User: The target is a cupin domain-containing protein from Burkholderia.

Target sequence: MNGKIVTGSIHHANNFKPLTVEEGGWQTLKGNPATQVHDFVNNGTMWCALSTWEACAIRETINNYSSIQVLEGDLTITHGDEVIELTAGGLAFFTPGMEVVFEVKTHMREVFTVFGEFNA

Starting nanobody, numbered sequentially along the chain: QVQLQESGGGLVQPGGSLRLSCAASGLISKINYMSWYRQAPGKERELVATTFSDDGSIQYADSVKGRFTISRDNAKNTVSLQMNSLKPEDTAVYYCNLLAREDDKSKDYWGQGTQVTVSS

The two are predicted to dock like this:
């Protein structure tokens, strides 16, 4: 795998596995936030994947430089006194140390990338 | 500006009880989460209990289920945490949090914390 191009598509539709609140490091404010994830790359220093979410609200401490792009649905992001609403095509970028609330009102699908060590 | 003031912390023996209270002052959105978090030395701050004003839903951390009860008084904008059967591992600074969920800024408010110490 090293030294080869790894590819994927945001339209990928199968081979999703659950990621639990414990694995994601989330503190649940509402709902039952168990996301479904399809990895494109997960090698200990870069994690890029699709994820899908049902209605929920979580608080998370961001431990890595990371990005998300919303592919469908809605996502509300709260950080301090900032409230950002994203819909399809929306991008957000995070740095370590941010405490963030994510809210999904109905359903959301995203592609995300996380850099650096990200295990508990 | 919303301000949060915790009270009710202190020193208690294992098996004892404490009741924490948090009063919110200022212009409070009708739709909000009021929550208790705690932080023990050397640990990340963790959610203990949260209640959502809109539908009354409640979430507890697994470690406190059956021992702690969150309650709120919407008329007084007060949230309380009844802590029973206290254990040494409950020792932490306890923080009140209000997460406002209406159309305005300054959405994530924190209290200054109140110390709870469970020690024989």
């Amino acid at each position: 795998m090293n030294g080869k191009i790894v590819t994927g598509s945001i339209h990928h539709a199968n081979n999703f596995k659950p990621l639990t609140v414990e694995e994601g490091g989330w503190q649940t404010l509402k709902g039952n936030p168990a996301t479904q994830v399809h990895d494109f790359v997960n090698n200990g220093t870069m994690w890029c994947a699709l994820s899908t979410w049902e209605a929920c609200a979580i608080r998370e401490t961001i431990n890595n430089y990371s990005s998300i792009q919303v592919l469908e649905g809605d996502l509300t992001i709260t950080h301090g006194d900032e409230v950002i609403e994203l819909t399809a095509g929306g991008l957000a970028f995070f740095t370590p140390g941010m405490e963030v609330v994510f809210e999904v009102k109905t359903h959301m699908r995203e592609v995300f990338t996380v850099f650096g060590e990200f295990n508990a | 500006q919303v301000q949060l003031q915790e009270s009710g912390g202190g020193l208690v023996q294992p098996g004892g009880s404490l009741r924490l209270s948090c009063a919110a002052s200022g212009l409070i959105s009708k739709i909000n989460y009021m929550s208790w978090y705690r932080q023990a030395p050397g640990k990340e701050r963790e959610l203990v209990a949260t209640t959502f004003s809109d539908d009354g839903s409640i979430q507890y951390a697994d470690s406190v289920k059956g021992r702690f009860t969150i309650s709120r008084d919407n008329a007084k904008n007060t949230v309380s945490l009844q802590m029973n059967s206290l254990k040494p591992e409950d020792t932490a600074v306890y923080y009140c949090n209000l997460l406002a969920r209406e159309d305005d800024k300054s959405k994530d408010y924190w209290g200054q914390g109140t110390q709870v110490t469970v020690s024989s």

Reply: All structures and outcomes here are computed, with predicted complexes judged at their interface, and none is measured.

User: What do Tyr33Asp, Asp55Tyr, Gln59Leu and Arg101Leu do to the nanobody?

Reply: This mutant ranks far below the start, which remains the current lead. Originally, Tyr33 in CDR1 rests on target Leu29 and Lys30 and hydrogen-bonds to Glu103. In CDR2, Asp55 forms a salt bridge with target Lys30, and Gln59 hydrogen-bonds to the Gly31 backbone. Arg101 in CDR3 pairs with target Glu103. The edits strip away this polar chemistry and leave no reliable pose, though none can be blamed individually.

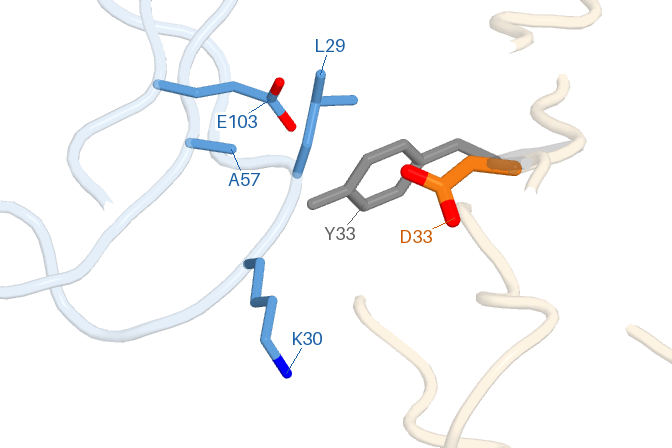
Tyr33Asp overlaid on the earlier pose near target Leu29, Lys30 and Glu103, with the old side chain gray, the new one orange and target residues blue. Here and below, any dashes link polar atoms that lie close in one sampled model; some don't hold up in repeat predictions, and the text doesn't count them.

User: What about Asp108Gly alone?

Reply: The calculation strongly disfavors it. Asp108 in CDR3 forms a salt bridge with target Arg59, which also contacts binder Tyr37, Asn97 and Trp110. With glycine, the model cannot place the nanobody confidently. The acid probably anchors that arginine, although added backbone flexibility may matter too.

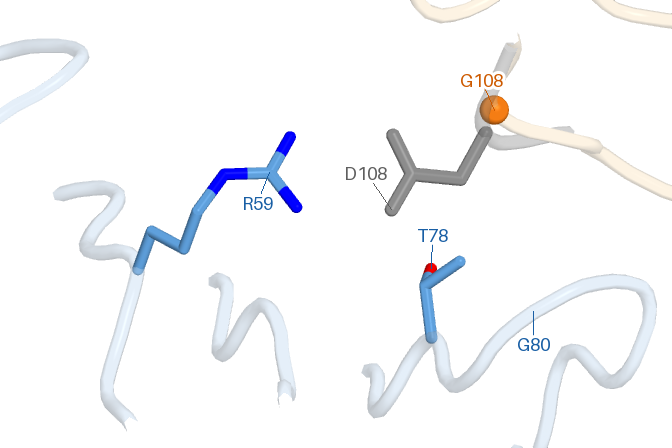
Asp108Gly overlaid on the earlier pose near target Arg59, Thr78 and Gly80.

User: And its neighbor, Lys107Gly?

Reply: It ranks higher and becomes the current lead. The lysine only grazes target Gly80 and Asp81, and glycine makes little contact itself. Around it, however, binder Leu99 gains packing on target Thr78, binder Ser106 meets Val83, and binder Asp108 makes a backbone hydrogen bond with Gly80. Removing the long side chain seems to let CDR3 settle closer.

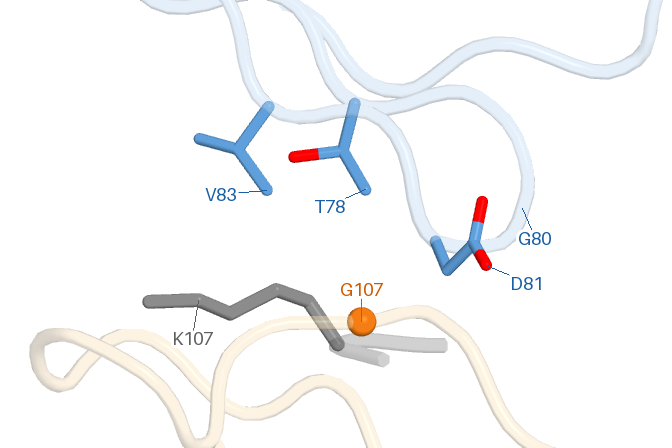
Lys107Gly with target Thr78, Gly80, Asp81 and Val83.

User: How does Tyr33His with Leu99Gly compare?

Reply: It is predicted to bind much more weakly than the current lead. Histidine offers a smaller, more polar ring to target Leu29, and glycine removes the CDR3 side chain covering target Thr78 and Val101. No dependable pose emerges, plausibly because both edits reduce hydrophobic packing.

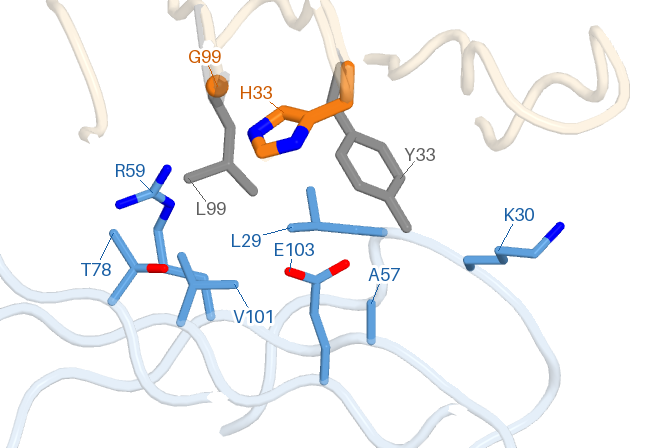
Tyr33His and Leu99Gly overlaid on the earlier pose near target Leu29, Thr78, Val101 and Glu103.

User: Suppose the edits are Ser35Gly, Asp55Ser, Leu99Ile and Ser106Thr.

Reply: That mutant ranks much lower. Ser35 only brushes target Leu29, but Asp55 supplies the charge that pairs with target Lys30. Isoleucine and threonine add branching near the backbone where CDR3 meets target Thr78, Val101 and Val83. Lost charge or altered fit could be responsible, but the placement is too uncertain to tell.

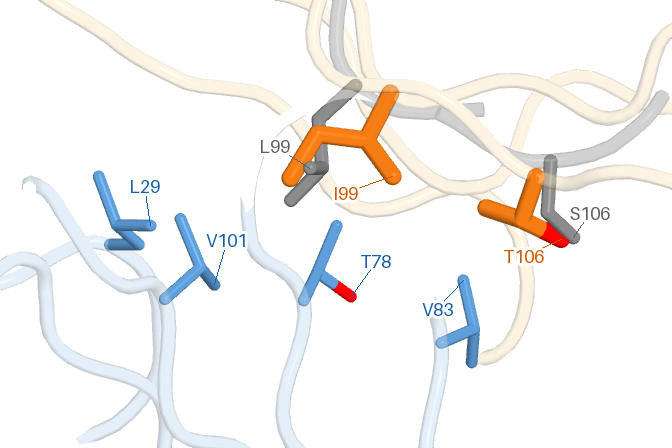
Leu99Ile and Ser106Thr with target Thr78, Val83 and Val101.

User: What happens with Ile28Thr, Asn32Asp, Arg101Leu and Gly107Tyr?

Reply: The combination is heavily disfavored and yields no trustworthy pose. Binder Ile28 and Asn32 have no lasting target contacts to lose. Leucine, though, cannot keep Arg101's salt bridge to target Glu103, and tyrosine restores bulk where glycine seems to help the loop approach. Either could contribute.

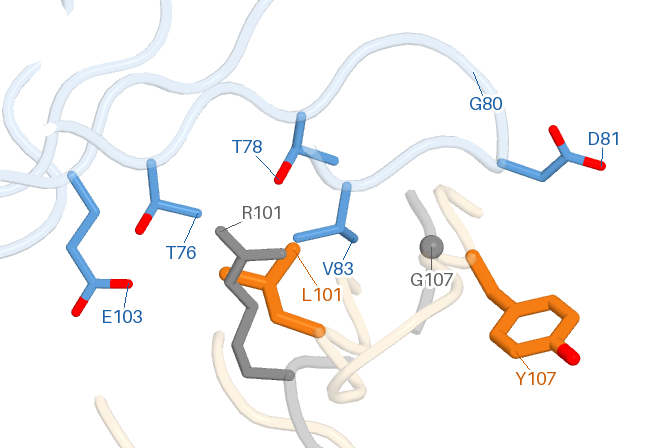
Arg101Leu and Gly107Tyr with target Thr78, Gly80, Asp81, Val83 and Glu103.

User: What does Tyr33Glu do by itself?

Reply: It ranks far lower, with no convincing placement on the target. Glutamate might pair with target Lys30, but it gives up the ring lying on Leu29 and brings negative charge near Glu103. This single edit suggests that the site suits an aromatic side chain much better than an acid.

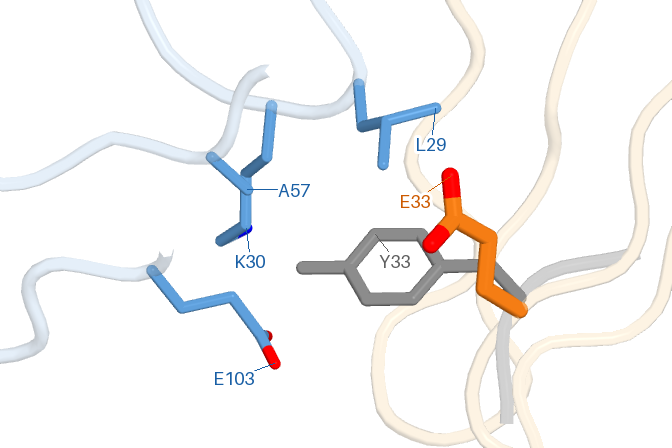
Tyr33Glu overlaid on the earlier pose near target Leu29, Lys30 and Glu103.

User: And Tyr33Glu together with Asp55Phe, Ser57Ala and Arg101Leu?

Reply: Predicted binding is again much weaker than for the current lead. Besides the ring, this mutant loses the charges that pair with target Lys30 and Glu103, and its pose is unresolved. Tyr33Glu is damaging enough alone, so little can be inferred about the others, including the small change at Ser57, on the fringe of target Lys30.

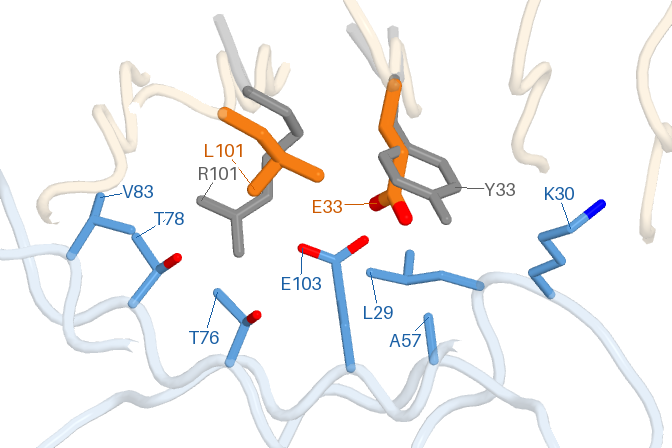
Tyr33Glu and Arg101Leu overlaid on the earlier pose near target Leu29, Lys30, Val83 and Glu103.

User: How do Ile28Thr and Lys105Arg fare?

Reply: The calculation favors them, and both carry forward into the current lead. One makes CDR1 more polar, and the other keeps a positive charge in CDR3. Neither position touches the target consistently before or after, so the contacts do not explain the gain.

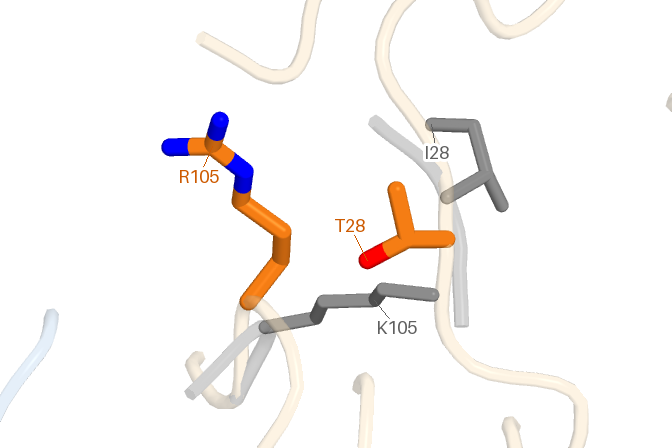
Ile28Thr and Lys105Arg, with no target residue close enough to draw.

User: What about Ser29Leu, Asp103Gly, Asp104Lys and Ser106Ala?

Reply: This mutant ranks higher and takes over as the current lead. Binder Leu29 makes no stable contact. In CDR3, Gly103 and Lys104 come lightly against target Val83, with Lys104 also near Asp81, and position 106 shifts its packing from Val83 to Asp81. Binder Arg101 gains packing on Val83, while the contacts of binder Leu99 with Thr78 and Asp108 with Gly80 disappear. Shedding two acids may suit this acidic stretch of the target, but no edit is isolated.

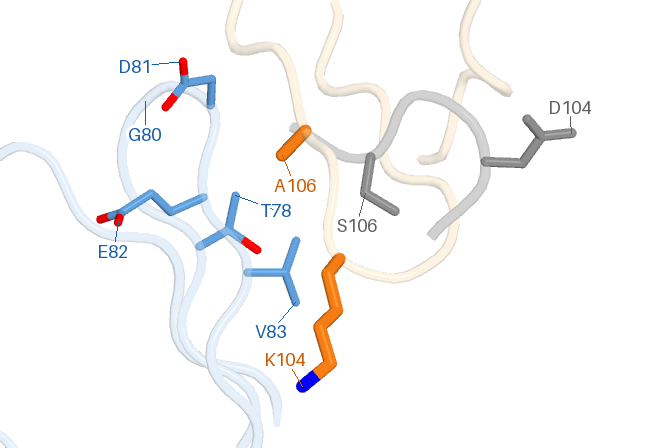
Ser106Ala and Asp104Lys with target Gly80, Asp81, Glu82 and Val83.

User: And Leu99Phe, Ala106Ser, Gly107Glu and Asp108Glu?

Reply: They rank far below the current lead. Phenylalanine enlarges the side chain against target Val101, serine adds polarity against Asp81, and Glu107 puts an acid near that same aspartate. Glu108 keeps the charge for target Arg59 but lengthens its reach. Crowding and repulsion are plausible, though there is no reliable pose to confirm either.

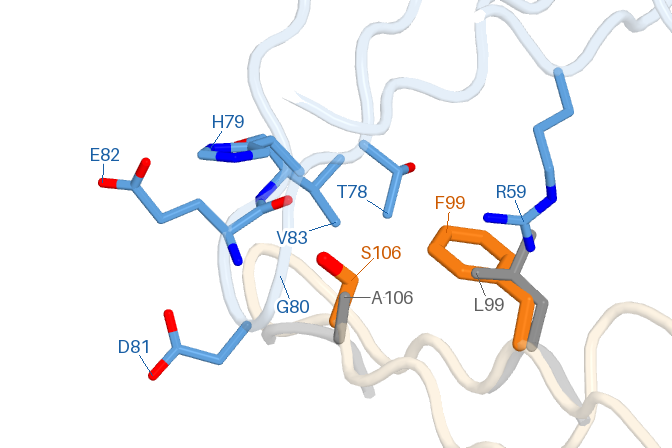
Ala106Ser and Leu99Phe overlaid on the earlier pose near target Arg59, Thr78, Asp81 and Val83.

User: What comes of Ser35Val, Thr50Tyr, Ser57Gln and Arg101Ile?

Reply: The set is strongly disfavored, and the nanobody's position becomes uncertain. The first three edits enlarge small residues next to target Leu29 and Lys30, possibly overfilling that space. Isoleucine could still rest on target Val83, but cannot replace the arginine's salt bridge with Glu103.

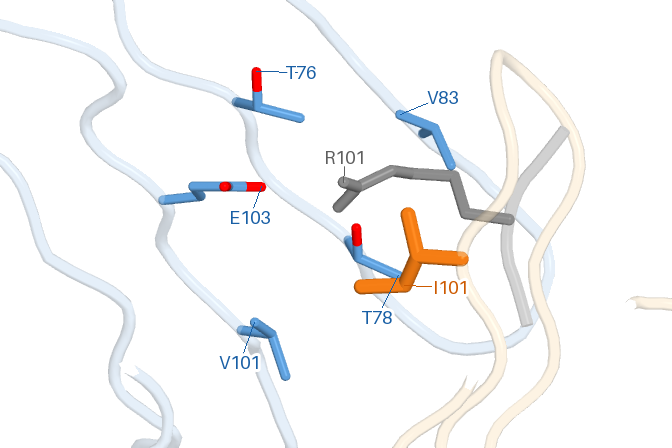
Arg101Ile with target Thr78, Val83, Val101 and Glu103.

User: How about Phe52Gln, Asn97Trp, Leu99Met and Arg101Met?

Reply: This mutant is predicted to bind far more weakly. Gln52 still lies against target Lys30, and the methionines cover target Thr78, Val101 and Val83. Trp97 packs on target Leu29 and Arg59 but loses the asparagine's hydrogen bond to Arg59. Framework Tyr37 also loses its hold on that arginine, and the salt bridges from binder Arg45 to Glu99 and position 101 to Glu103 vanish. The added packing apparently cannot make up for these polar losses.

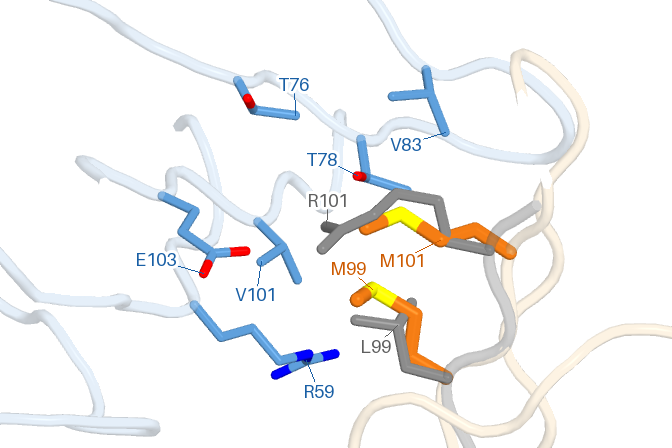
Arg101Met and Leu99Met with target Arg59, Thr78, Val83, Val101 and Glu103.

User: What do Asn32Lys, Tyr33Phe, Ser53Thr and Arg101Thr do?

Reply: They rank higher, giving a new current lead. Thr101 keeps the packing on target Val83 and gives up the salt bridge to Glu103, which Lys32 now makes from CDR1. Phe33 stays on target Leu29 and trades Lys30 for Val101. Thr53 has no persistent contact, while binder Asp54 gains a salt bridge with target Lys30. The earlier mutants lacking Arg101 offer no replacement charge, so this handover may be what makes its loss tolerable.

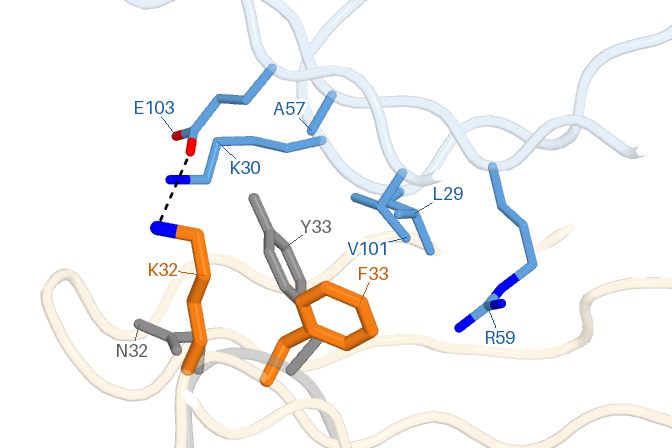
Tyr33Phe and Asn32Lys with target Leu29, Lys30, Val101 and Glu103.

User: And Lys32Tyr, Asn97Tyr, Lys104Met and Arg105Tyr?

Reply: The calculation puts this mutant far lower and finds no credible pose. Tyr32 leaves target Glu103 without its positive partner, and Tyr97 puts a bulky ring where asparagine hydrogen-bonds to target Arg59. The other edits remove positive charges near target Asp81, although the backbone bond from position 104 to Val83 does not itself require lysine. Their separate effects are unknown.

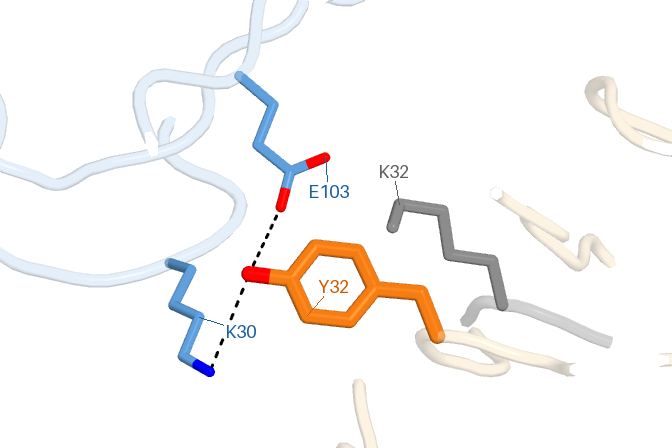
Lys32Tyr with target Lys30 and Glu103.

User: What about Phe33Tyr, Phe52Trp, Ser57Ala and Arg105Lys?

Reply: This mutant is favored and becomes the current lead. Trp52 keeps the phenylalanine's packing on target Leu29 and Lys30, extends to Ala57 and Glu103, and hydrogen-bonds to the Leu29 backbone, which phenylalanine's ring cannot do. Binder Ala57 and Gln59 now pack on Lys30. Tyr33 retains Leu29 but loses Val101, and Lys105 remains peripheral. Binder Asp54 loses its salt bridge, and Trp110 its packing on target Arg59. The new tryptophan is a plausible contributor, but it is never tested alone.

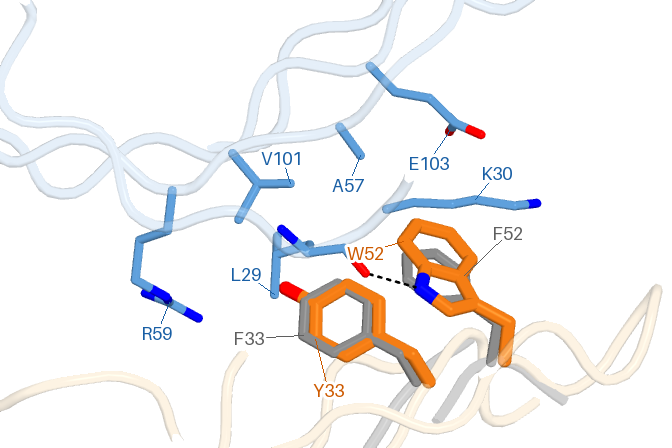
Phe52Trp and Phe33Tyr with target Leu29, Lys30, Ala57, Val101 and Glu103.

User: Which design is best overall, and what does this target want?

Reply: That last mutant is best, ranking far above the start with a confidently predicted interface.

Its sequence is: QVQLQESGGGLVQPGGSLRLSCAASGLTLKIKYMSWYRQAPGKERELVATTWTDDGAIQYADSVKGRFTISRDNAKNTVSLQMNSLKPEDTAVYYCNLLATEGKKAGDYWGQGTQVTVSS

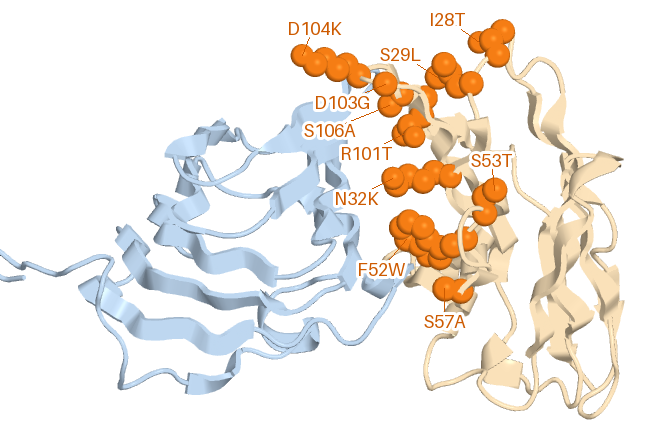
The whole final complex, with the target pale blue, the binder pale orange and side chains that differ from the start as orange spheres.

The predictions favor aromatic cover for target Leu29 and Lys30, with tyrosine or phenylalanine at binder position 33 and tryptophan at 52, supported by Leu47, Ala57 and Gln59. They also favor matched charges: binder Asp108 for target Arg59, Asp55 for Lys30, Arg45 for Glu99, and a positive residue for Glu103, supplied by Lys32 in the best design. Framework Tyr37 adds a hydrogen bond and packing to target Arg59.

Along target Thr78 to Val83, the favored CDR3 has leucine at 99, small residues at 106 and 107, and backbone hydrogen bonds from 104 and 106.

The clearest things to avoid are glutamate at 33 and removing the acid at 108, each strongly disfavored alone. Bulky rings at 97, replacing Leu99 or Asp55, and leaving target Glu103 unpaired also accompany much lower rankings, but only in combined edits, so those cautions are less certain.